The target is a YruB family glutaredoxin.

Target sequence: MQHPKIQIYTTPSCPWCKKAKSYFRELGIDFKEIDVSKDQKAAEELVRKTHQMGVPVIQIGNQYVIGFDKNKIERLLGIN

Starting minibinder sequence: GLSPDEREGLAQYLDHAAALFPKKLAPVARALSEVARVLEEGGSRRELRRAMRRFRRAERRYRKDPQFRRYFRAMMKNPEFRRLYDEVLND

Computed backbone of the complex, before any changes:
Amino acid sequence: MQHPKIQIYTTPSCPWCKKAKSYFRELGIDFKEIDVSKDQKAAEELVRKTHQMGVPVIQIGNQYVIGFDKNKIERLLGIN
Amino acid sequence: GLSPDEREGLAQYLDHAAALFPKKLAPVARALSEVARVLEEGGSRRELRRAMRRFRRAERRYRKDPQFRRYFRAMMKNPEFRRLYDEVLND
């Protein structure tokens, strides 16, 4: 089944980023990982769109989920 | 002061925040990383204030830069960082 575009903004050595990636892999859902420590345009977009500096940030379509908020992710994906 | 759990959480936050700063603001990123290091190593209150004063010098240098102002505003949403920043103001 088709799902919206998913991108995960991460940094190296981010435990909650690892948990978020594992969650999507377990569901069989493709995602793009964006390491903001290596991509300054992505880092600027993250701060501009979310008004905060924490990772992970999970983009689902045009929505941004701050942190690994499983309940919000599932609502946006239409599961559970 | 910050509790040990608050110090650990703030150090992790500051390391991640420093990674988001662009090259033109590198002195800010370096100062934040030093604060994070002092927090992680269990540094004294005096050592932490010294690291925060270095951050304040970097802040003063870039305070008119719009990108720095946006990042700084975002950082101040972290309540532990705001408390530490306010403590240095009262020195």
């Amino acid at each position: 089944m088709q799902h919206p575009k998913i991108q995960i903004y991460t940094t190296p050595s981010c435990p909650w980023c690892k948990k978020a990636k594992s969650y999507f892999r377990e569901l069989g859902i493709d995602f793009k990982e964006i390491d903001v420590s290596k991509d300054q345009k992505a880092a600027e977009e993250l701060v501009r769109k979310t008004h905060q500096m924490g990772v992970p940030v999970i983009q689902i379509g045009n929505q941004y989920v701050i942190g690994f908020d499983k309940n919000k992710i599932e609502r946006l994906l239409g599961i559970n | 002061g910050l509790s040990p759990d608050e110090r650990e959480g703030l150090a992790q936050y500051l390391d991640h925040a420093a990674a988001l700063f662009p090259k033109k603001l590198a002195p800010v990123a370096r100062a934040l990383s030093e604060v994070a290091r002092v927090l992680e190593e269990g540094g004294s209150r005096r050592e932490l204030r010294r690291a925060m004063r270095r951050f304040r010098r970097a802040e003063r240098r870039y305070r008119k830069d719009p990108q720095f102002r946006r990042y700084f505003r975002a950082m101040m949403k972290n309540p532990e960082f705001r408390r530490l920043y306010d403590e240095v103001l009262n020195d």

Every structure and every effect on binding described here is a computer prediction, not a measurement.

## Round 1: R70F

How does the R70F variant stack up against the starting design on predicted binding? Roughly level. The substitution replaces a flexible, positively charged side chain in the binder's fourth helix with a hydrophobic ring. Neither version settles into a reliable position on the target, so there are no contacts to compare, and the starting design stays.

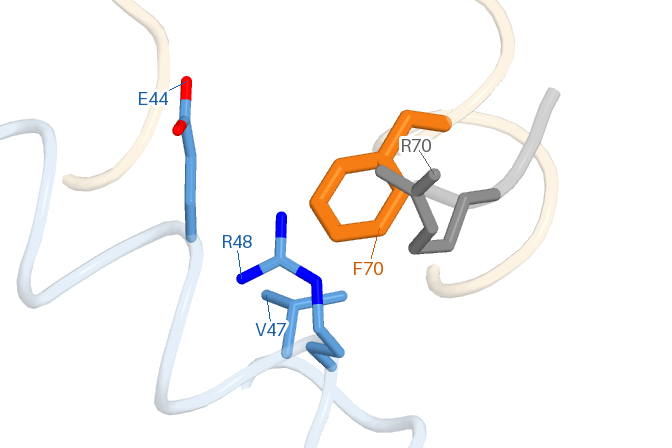
R70F near target residues E44, V47 and R48, with the old side chain in gray, the new one in orange and the target's residues in blue. Dashes in these pictures mark polar contacts in a single prediction; the text follows the consensus of the predictions, so the two can differ.

## Round 2: Q67E/Y71L

Is the Q67E/Y71L variant predicted to be worse at binding than the starting design? Yes, worse. In the binder's fourth helix, position 67 gains a negative charge, while position 71, one turn along, trades its aromatic ring for a smaller aliphatic group. The docking remains uncertain, and the blame cannot be divided between the two.

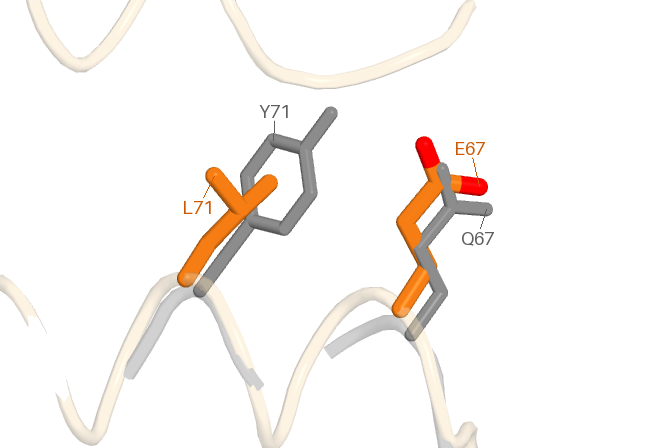
Q67E/Y71L, with the old binder laid onto the new pose and no target residue close enough to draw.

## Round 3: Y71F/M75E

Gain, loss or no change from Y71F/M75E? A predicted loss. The binder's fourth helix gives up a hydroxyl at 71 and takes on a charge in place of a hydrophobic methionine at 75. Charges are costly to bury, which could matter here, but no dependable binding geometry supports that idea and either substitution might be responsible.

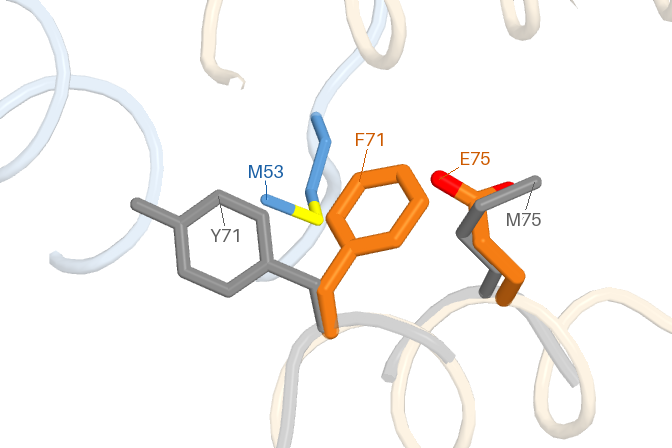
Y71F/M75E with target residue M53, the old binder laid onto the new pose.

## Round 4: K77R

Suppose K77R were introduced into the binder. What would happen to its predicted binding? Probably little change at all. Arginine keeps the positive charge at this spot in the fourth helix and offers more hydrogen-bond donors. Where the lysine version has no clear placement, R77 grazes the target's loop residue H51. That light touch brings no evident benefit, and the substitution is set aside.

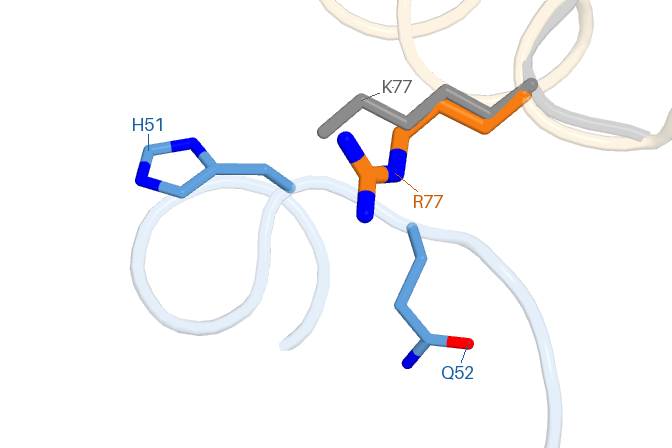
K77R with target residues H51 and Q52.

## Round 5: A19R/Y71L

How does A19R/Y71L compare with the starting design? It is predicted to fall behind. A small alanine in the binder's first helix becomes long and charged, and position 71 again loses its ring. No trustworthy complex emerges. Both pairs containing Y71L have fared worse, which casts suspicion on the leucine without isolating it.

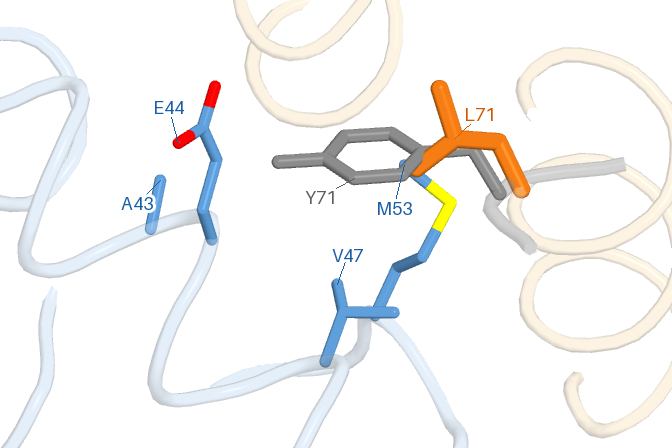
Y71L with target residues A43, E44, V47 and M53.

## Round 6: Y71E

Does Y71E leave the binder worse off than the starting design? Yes, binding is expected to weaken. The placement on the target is still unresolved, but this time the effect belongs to a single substitution. A reasonable inference is that binder position 71 needs the broad, largely nonpolar surface of tyrosine, which a charged glutamate cannot supply.

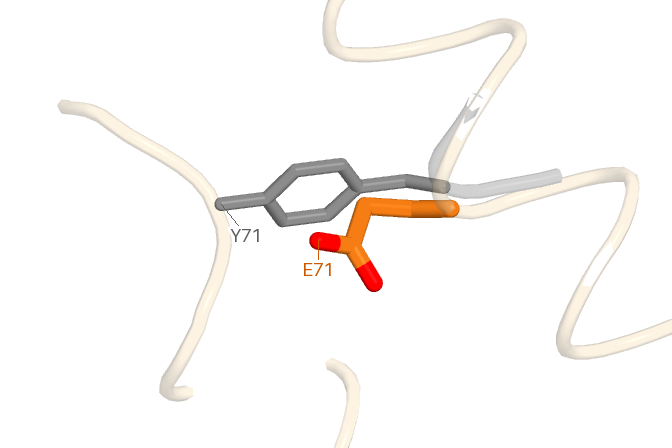
Y71E, with the old binder laid onto the new pose and no target residue near enough to show.

## Round 7: A74H

Is A74H a gain, a loss or no change? The prediction is a loss. A methyl group in the binder's fourth helix gives way to a larger, polar ring. The position may have little room or may disfavor polarity, though neither version docks clearly enough to tell. The binder keeps A74.

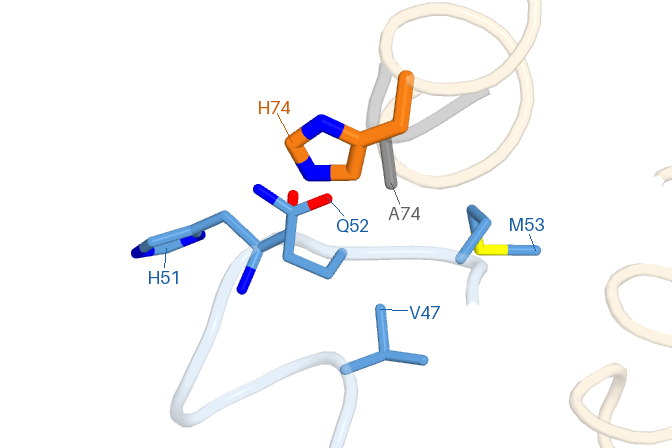
A74H with target residues V47, H51, Q52 and M53.

## Round 8: Y71F

What would happen to predicted binding if the binder took Y71F alone? Very little. The complex remains ill defined and Y71 stays, but the result suggests that the ring matters more than the hydroxyl. It also points to M75E as the likelier cause of the loss in round 3.

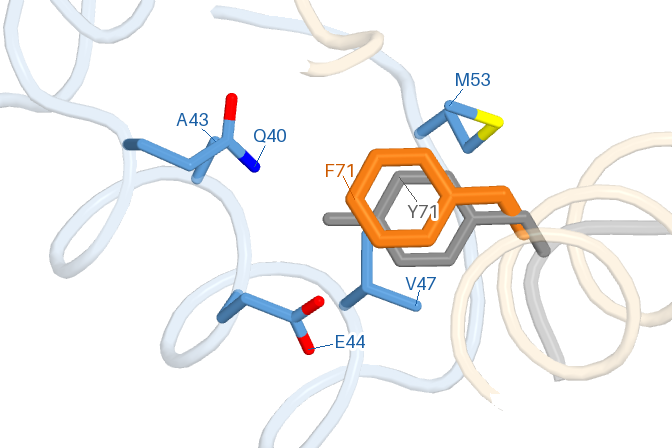
Y71F with target residues Q40, A43, E44, V47 and M53.

## Round 9: Q67I

Where does the Q67I variant stand against the starting design? Ahead of it in predicted binding. With glutamine at this position in the fourth helix, the binder has no settled placement. With isoleucine it does, and I67 rests against E44 in a target helix. Although glutamate ends in a charge, its stem is nonpolar, and a branched hydrocarbon plausibly suits that surface better than a polar amide. The Q67I variant becomes the best design so far.

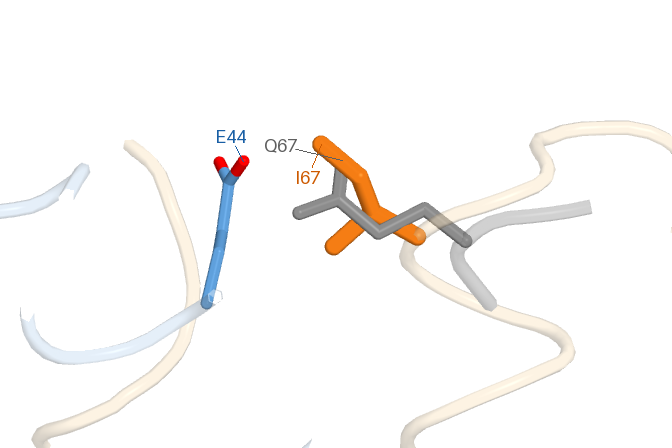
Q67I with target residue E44.

## Round 10: Y71W

Is the Y71W variant worse at binding than the best design so far? Yes, it is predicted to be far worse. The binder's Y71 lies against the target's E44, V47 and M53, bridging a helix and the loop that follows it. With tryptophan, the docking becomes unreliable again. Since phenylalanine was tolerated earlier and glutamate was not, the site seems to suit a single aromatic ring, with the double ring probably too bulky. Y71 stays.

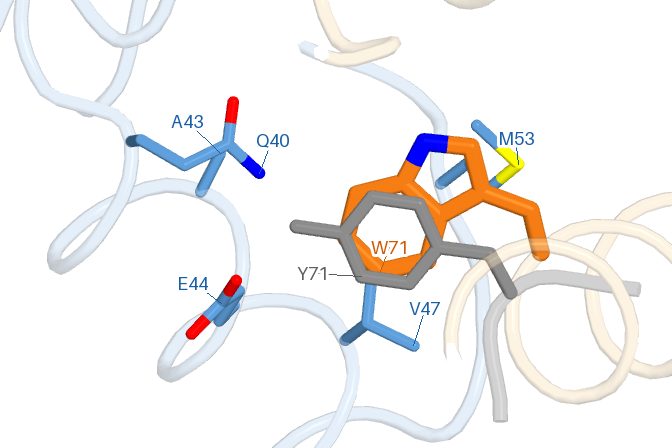
Y71W with target residues Q40, A43, E44, V47 and M53.

## Round 11: A17I/A19L/I67A

Gain, loss or no change from A17I/A19L/I67A? A large predicted loss. In the best design so far, the binder's first helix holds A17 against the target's M53, while A19 only brushes the target's T11, V36 and S37. The variant enlarges both alanines and trims away most of the isoleucine that meets target E44, and it no longer has a well-defined placement. Crowding at the first helix, lost packing at the fourth, or both could be the cause. None of the three is kept.

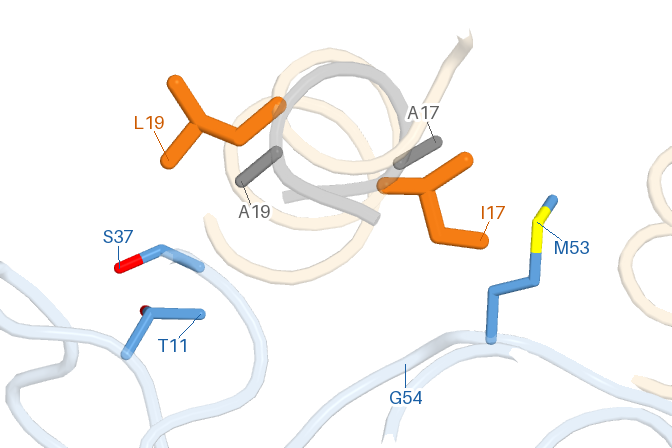
A17I and A19L with target residues T11, S37, M53 and G54.

## Round 12: I67H

Suppose the binder carried I67H. How would its predicted binding respond? It would probably weaken. Isoleucine leans on the target's E44, whereas the histidine variant has no dependable position. Histidine could in principle hydrogen-bond to a glutamate, yet like glutamine it does worse than isoleucine here. This supports the inference that nonpolar packing is what counts at binder position 67, and I67 remains.

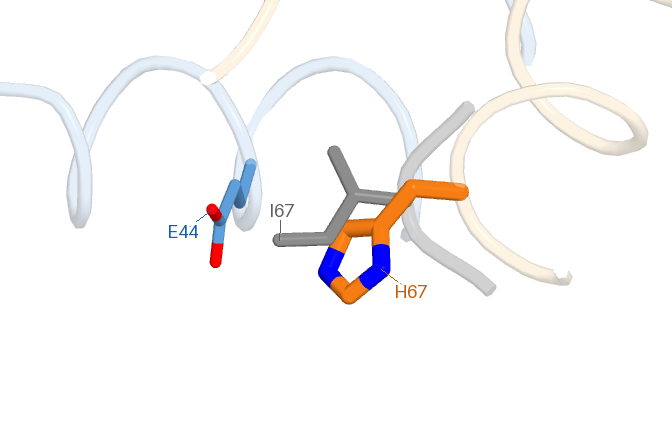
I67H with target residue E44.

## Round 13: L20M

How does L20M stack up against the best design so far? Far ahead, by prediction. L20, in the binder's first helix, sits against the target's V36, A43 and M53. M20 keeps these partners, and its backbone now forms a hydrogen bond to target Q40. Elsewhere, binder A74 loses contact with target M53.

Methionine is longer and more flexible than leucine, so it may reach better into this hydrophobic patch and let the helix settle differently. The modest change in contacts does not fully explain so large a gain. L20M is carried forward.

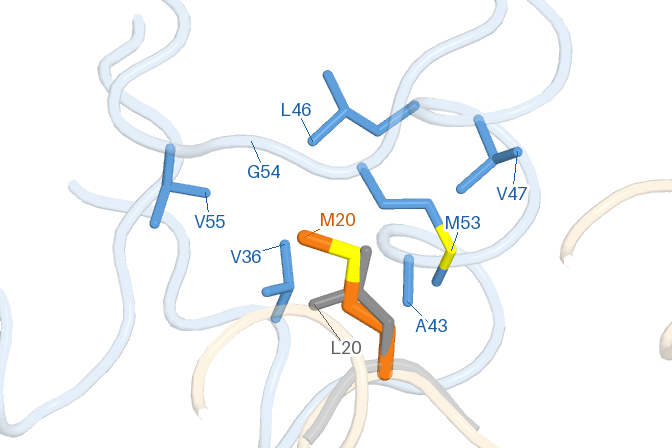
L20M with target residues V36, A43, L46, V47, M53, G54 and V55.

## Round 14: R70L/K77R

Is R70L/K77R expected to bind worse than the best design so far? No, better. In the binder's fourth helix, L70 covers the same target residues as R70 did, V47 and R48. Leucine suits the valine and the nonpolar stem of R48, and it removes a positive charge from beside another. At binder position 77, lysine only skims target H51, while arginine lies against it and hydrogen-bonds to its backbone.

Either change could help. K77R alone made little difference in round 4, but that was in a different design, so the credit stays with the pair. Both are kept.

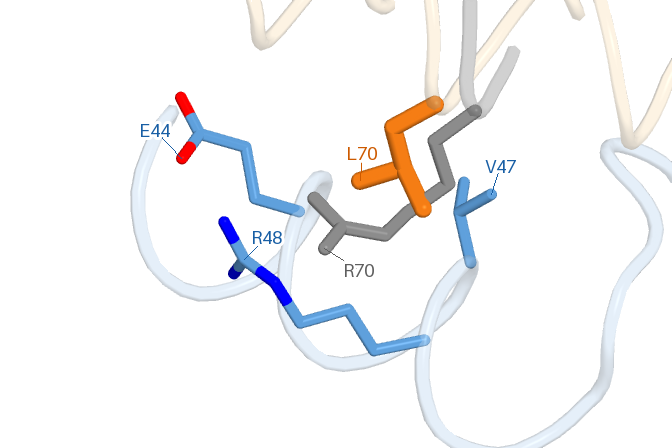
R70L with target residues E44, V47 and R48.

## Round 15: V38A

Does V38A bring a gain, a loss or no change? Essentially no change in predicted binding. Position 38 lies in the binder's second helix, and neither valine nor alanine makes lasting contact with the target, which likely explains the indifference. The best design so far keeps V38.

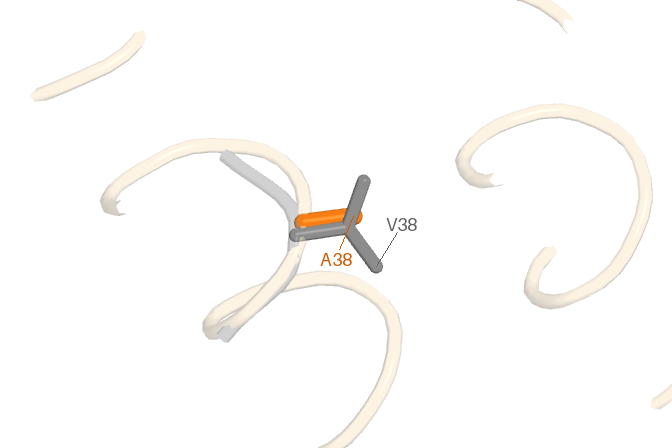
V38A, with no target residue close enough to draw.

## Round 16: G9I/M20Y/M75L

Suppose G9I/M20Y/M75L were introduced. What would happen to predicted binding? It would likely improve. The binder's Y20 retains methionine's contacts with target V36, A43 and M53 and also reaches L46 and V47. The hydrogen bond to target Q40 gives way to one with the backbone of target G54. Tyrosine plausibly suits this site because its ring fills more of the hydrophobic space while its hydroxyl can pair with exposed backbone.

In the binder's fourth helix, L75 meets target M53 just as M75 did. Position 9, in the first helix, has no consistent target contact before or after, so any effect there is probably indirect. Elsewhere, binder L70 picks up target E44 and binder A74 regains target M53, while binder R77 loses its hydrogen bond to target H51. Y20 shows the largest change in contacts, but the improvement belongs to all three substitutions together, and all are kept.

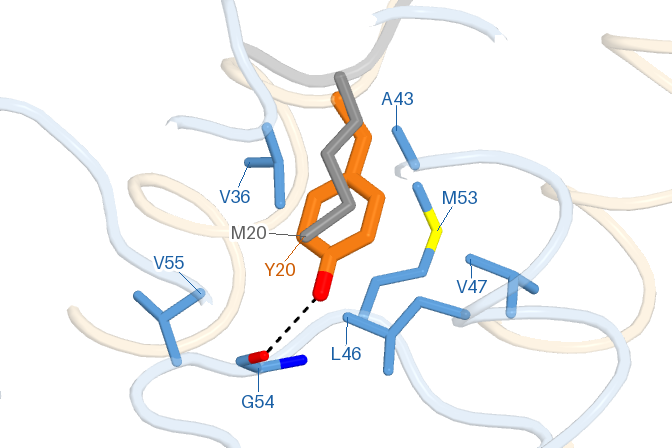
M20Y with target residues V36, A43, L46, V47, M53, G54 and V55.

## What this target wants from a binder

The best design overall carries G9I/L20Y/Q67I/R70L/M75L/K77R. It is predicted to bind far better than the start, with a confidently modelled interface.

Final sequence: GLSPDEREILAQYLDHAAAYFPKKLAPVARALSEVARVLEEGGSRRELRRAMRRFRRAERRYRKDPIFRLYFRALMRNPEFRRLYDEVLND

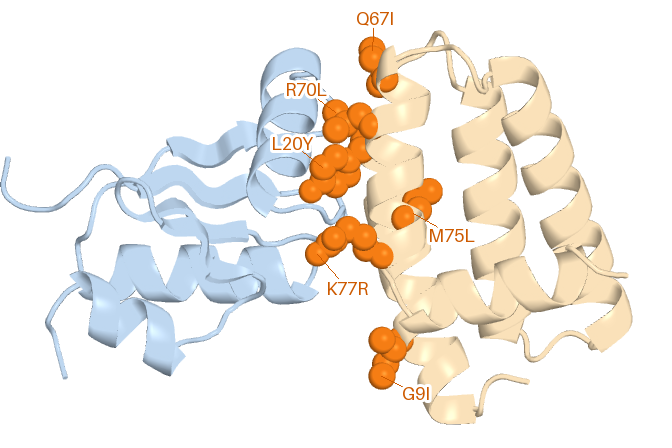
The whole final complex, with the target in pale blue, the binder in pale orange and side chains that differ from the start as orange spheres.

The predictions favor a binder that uses two helices to surround the target's M53, which touches binder Y13, A17, Y20, F21, Y71, A74 and L75. On the first helix, position 20 wants a sizeable, mostly hydrophobic side chain for the patch formed by target V36, A43, L46, V47 and M53. Methionine outperforms leucine, and tyrosine appears in the best combination. Hydrogen bonds to the target's loop backbone complete this side, with binder Y13, Y20 and H16 pairing with target M53, G54 and V55 respectively. At the edge, binder A19 meets target T11 and binder P22 meets target Q40.

On the fourth helix, the predictions favor nonpolar packing along target E44, V47 and R48, even though two of these are charged. That means isoleucine at binder position 67 and a single aromatic ring at 71. The best design adds leucine at 70, a small alanine at 74, a hydrophobic residue at 75, and arginine at 77 against target H51.

The substitutions to avoid, on these predictions, are polar residues at binder position 67, glutamate or tryptophan at 71, and histidine at 74. Leucine at 71, glutamate at 75 and larger side chains at 17 or 19 also look risky, although they were tried only alongside other changes.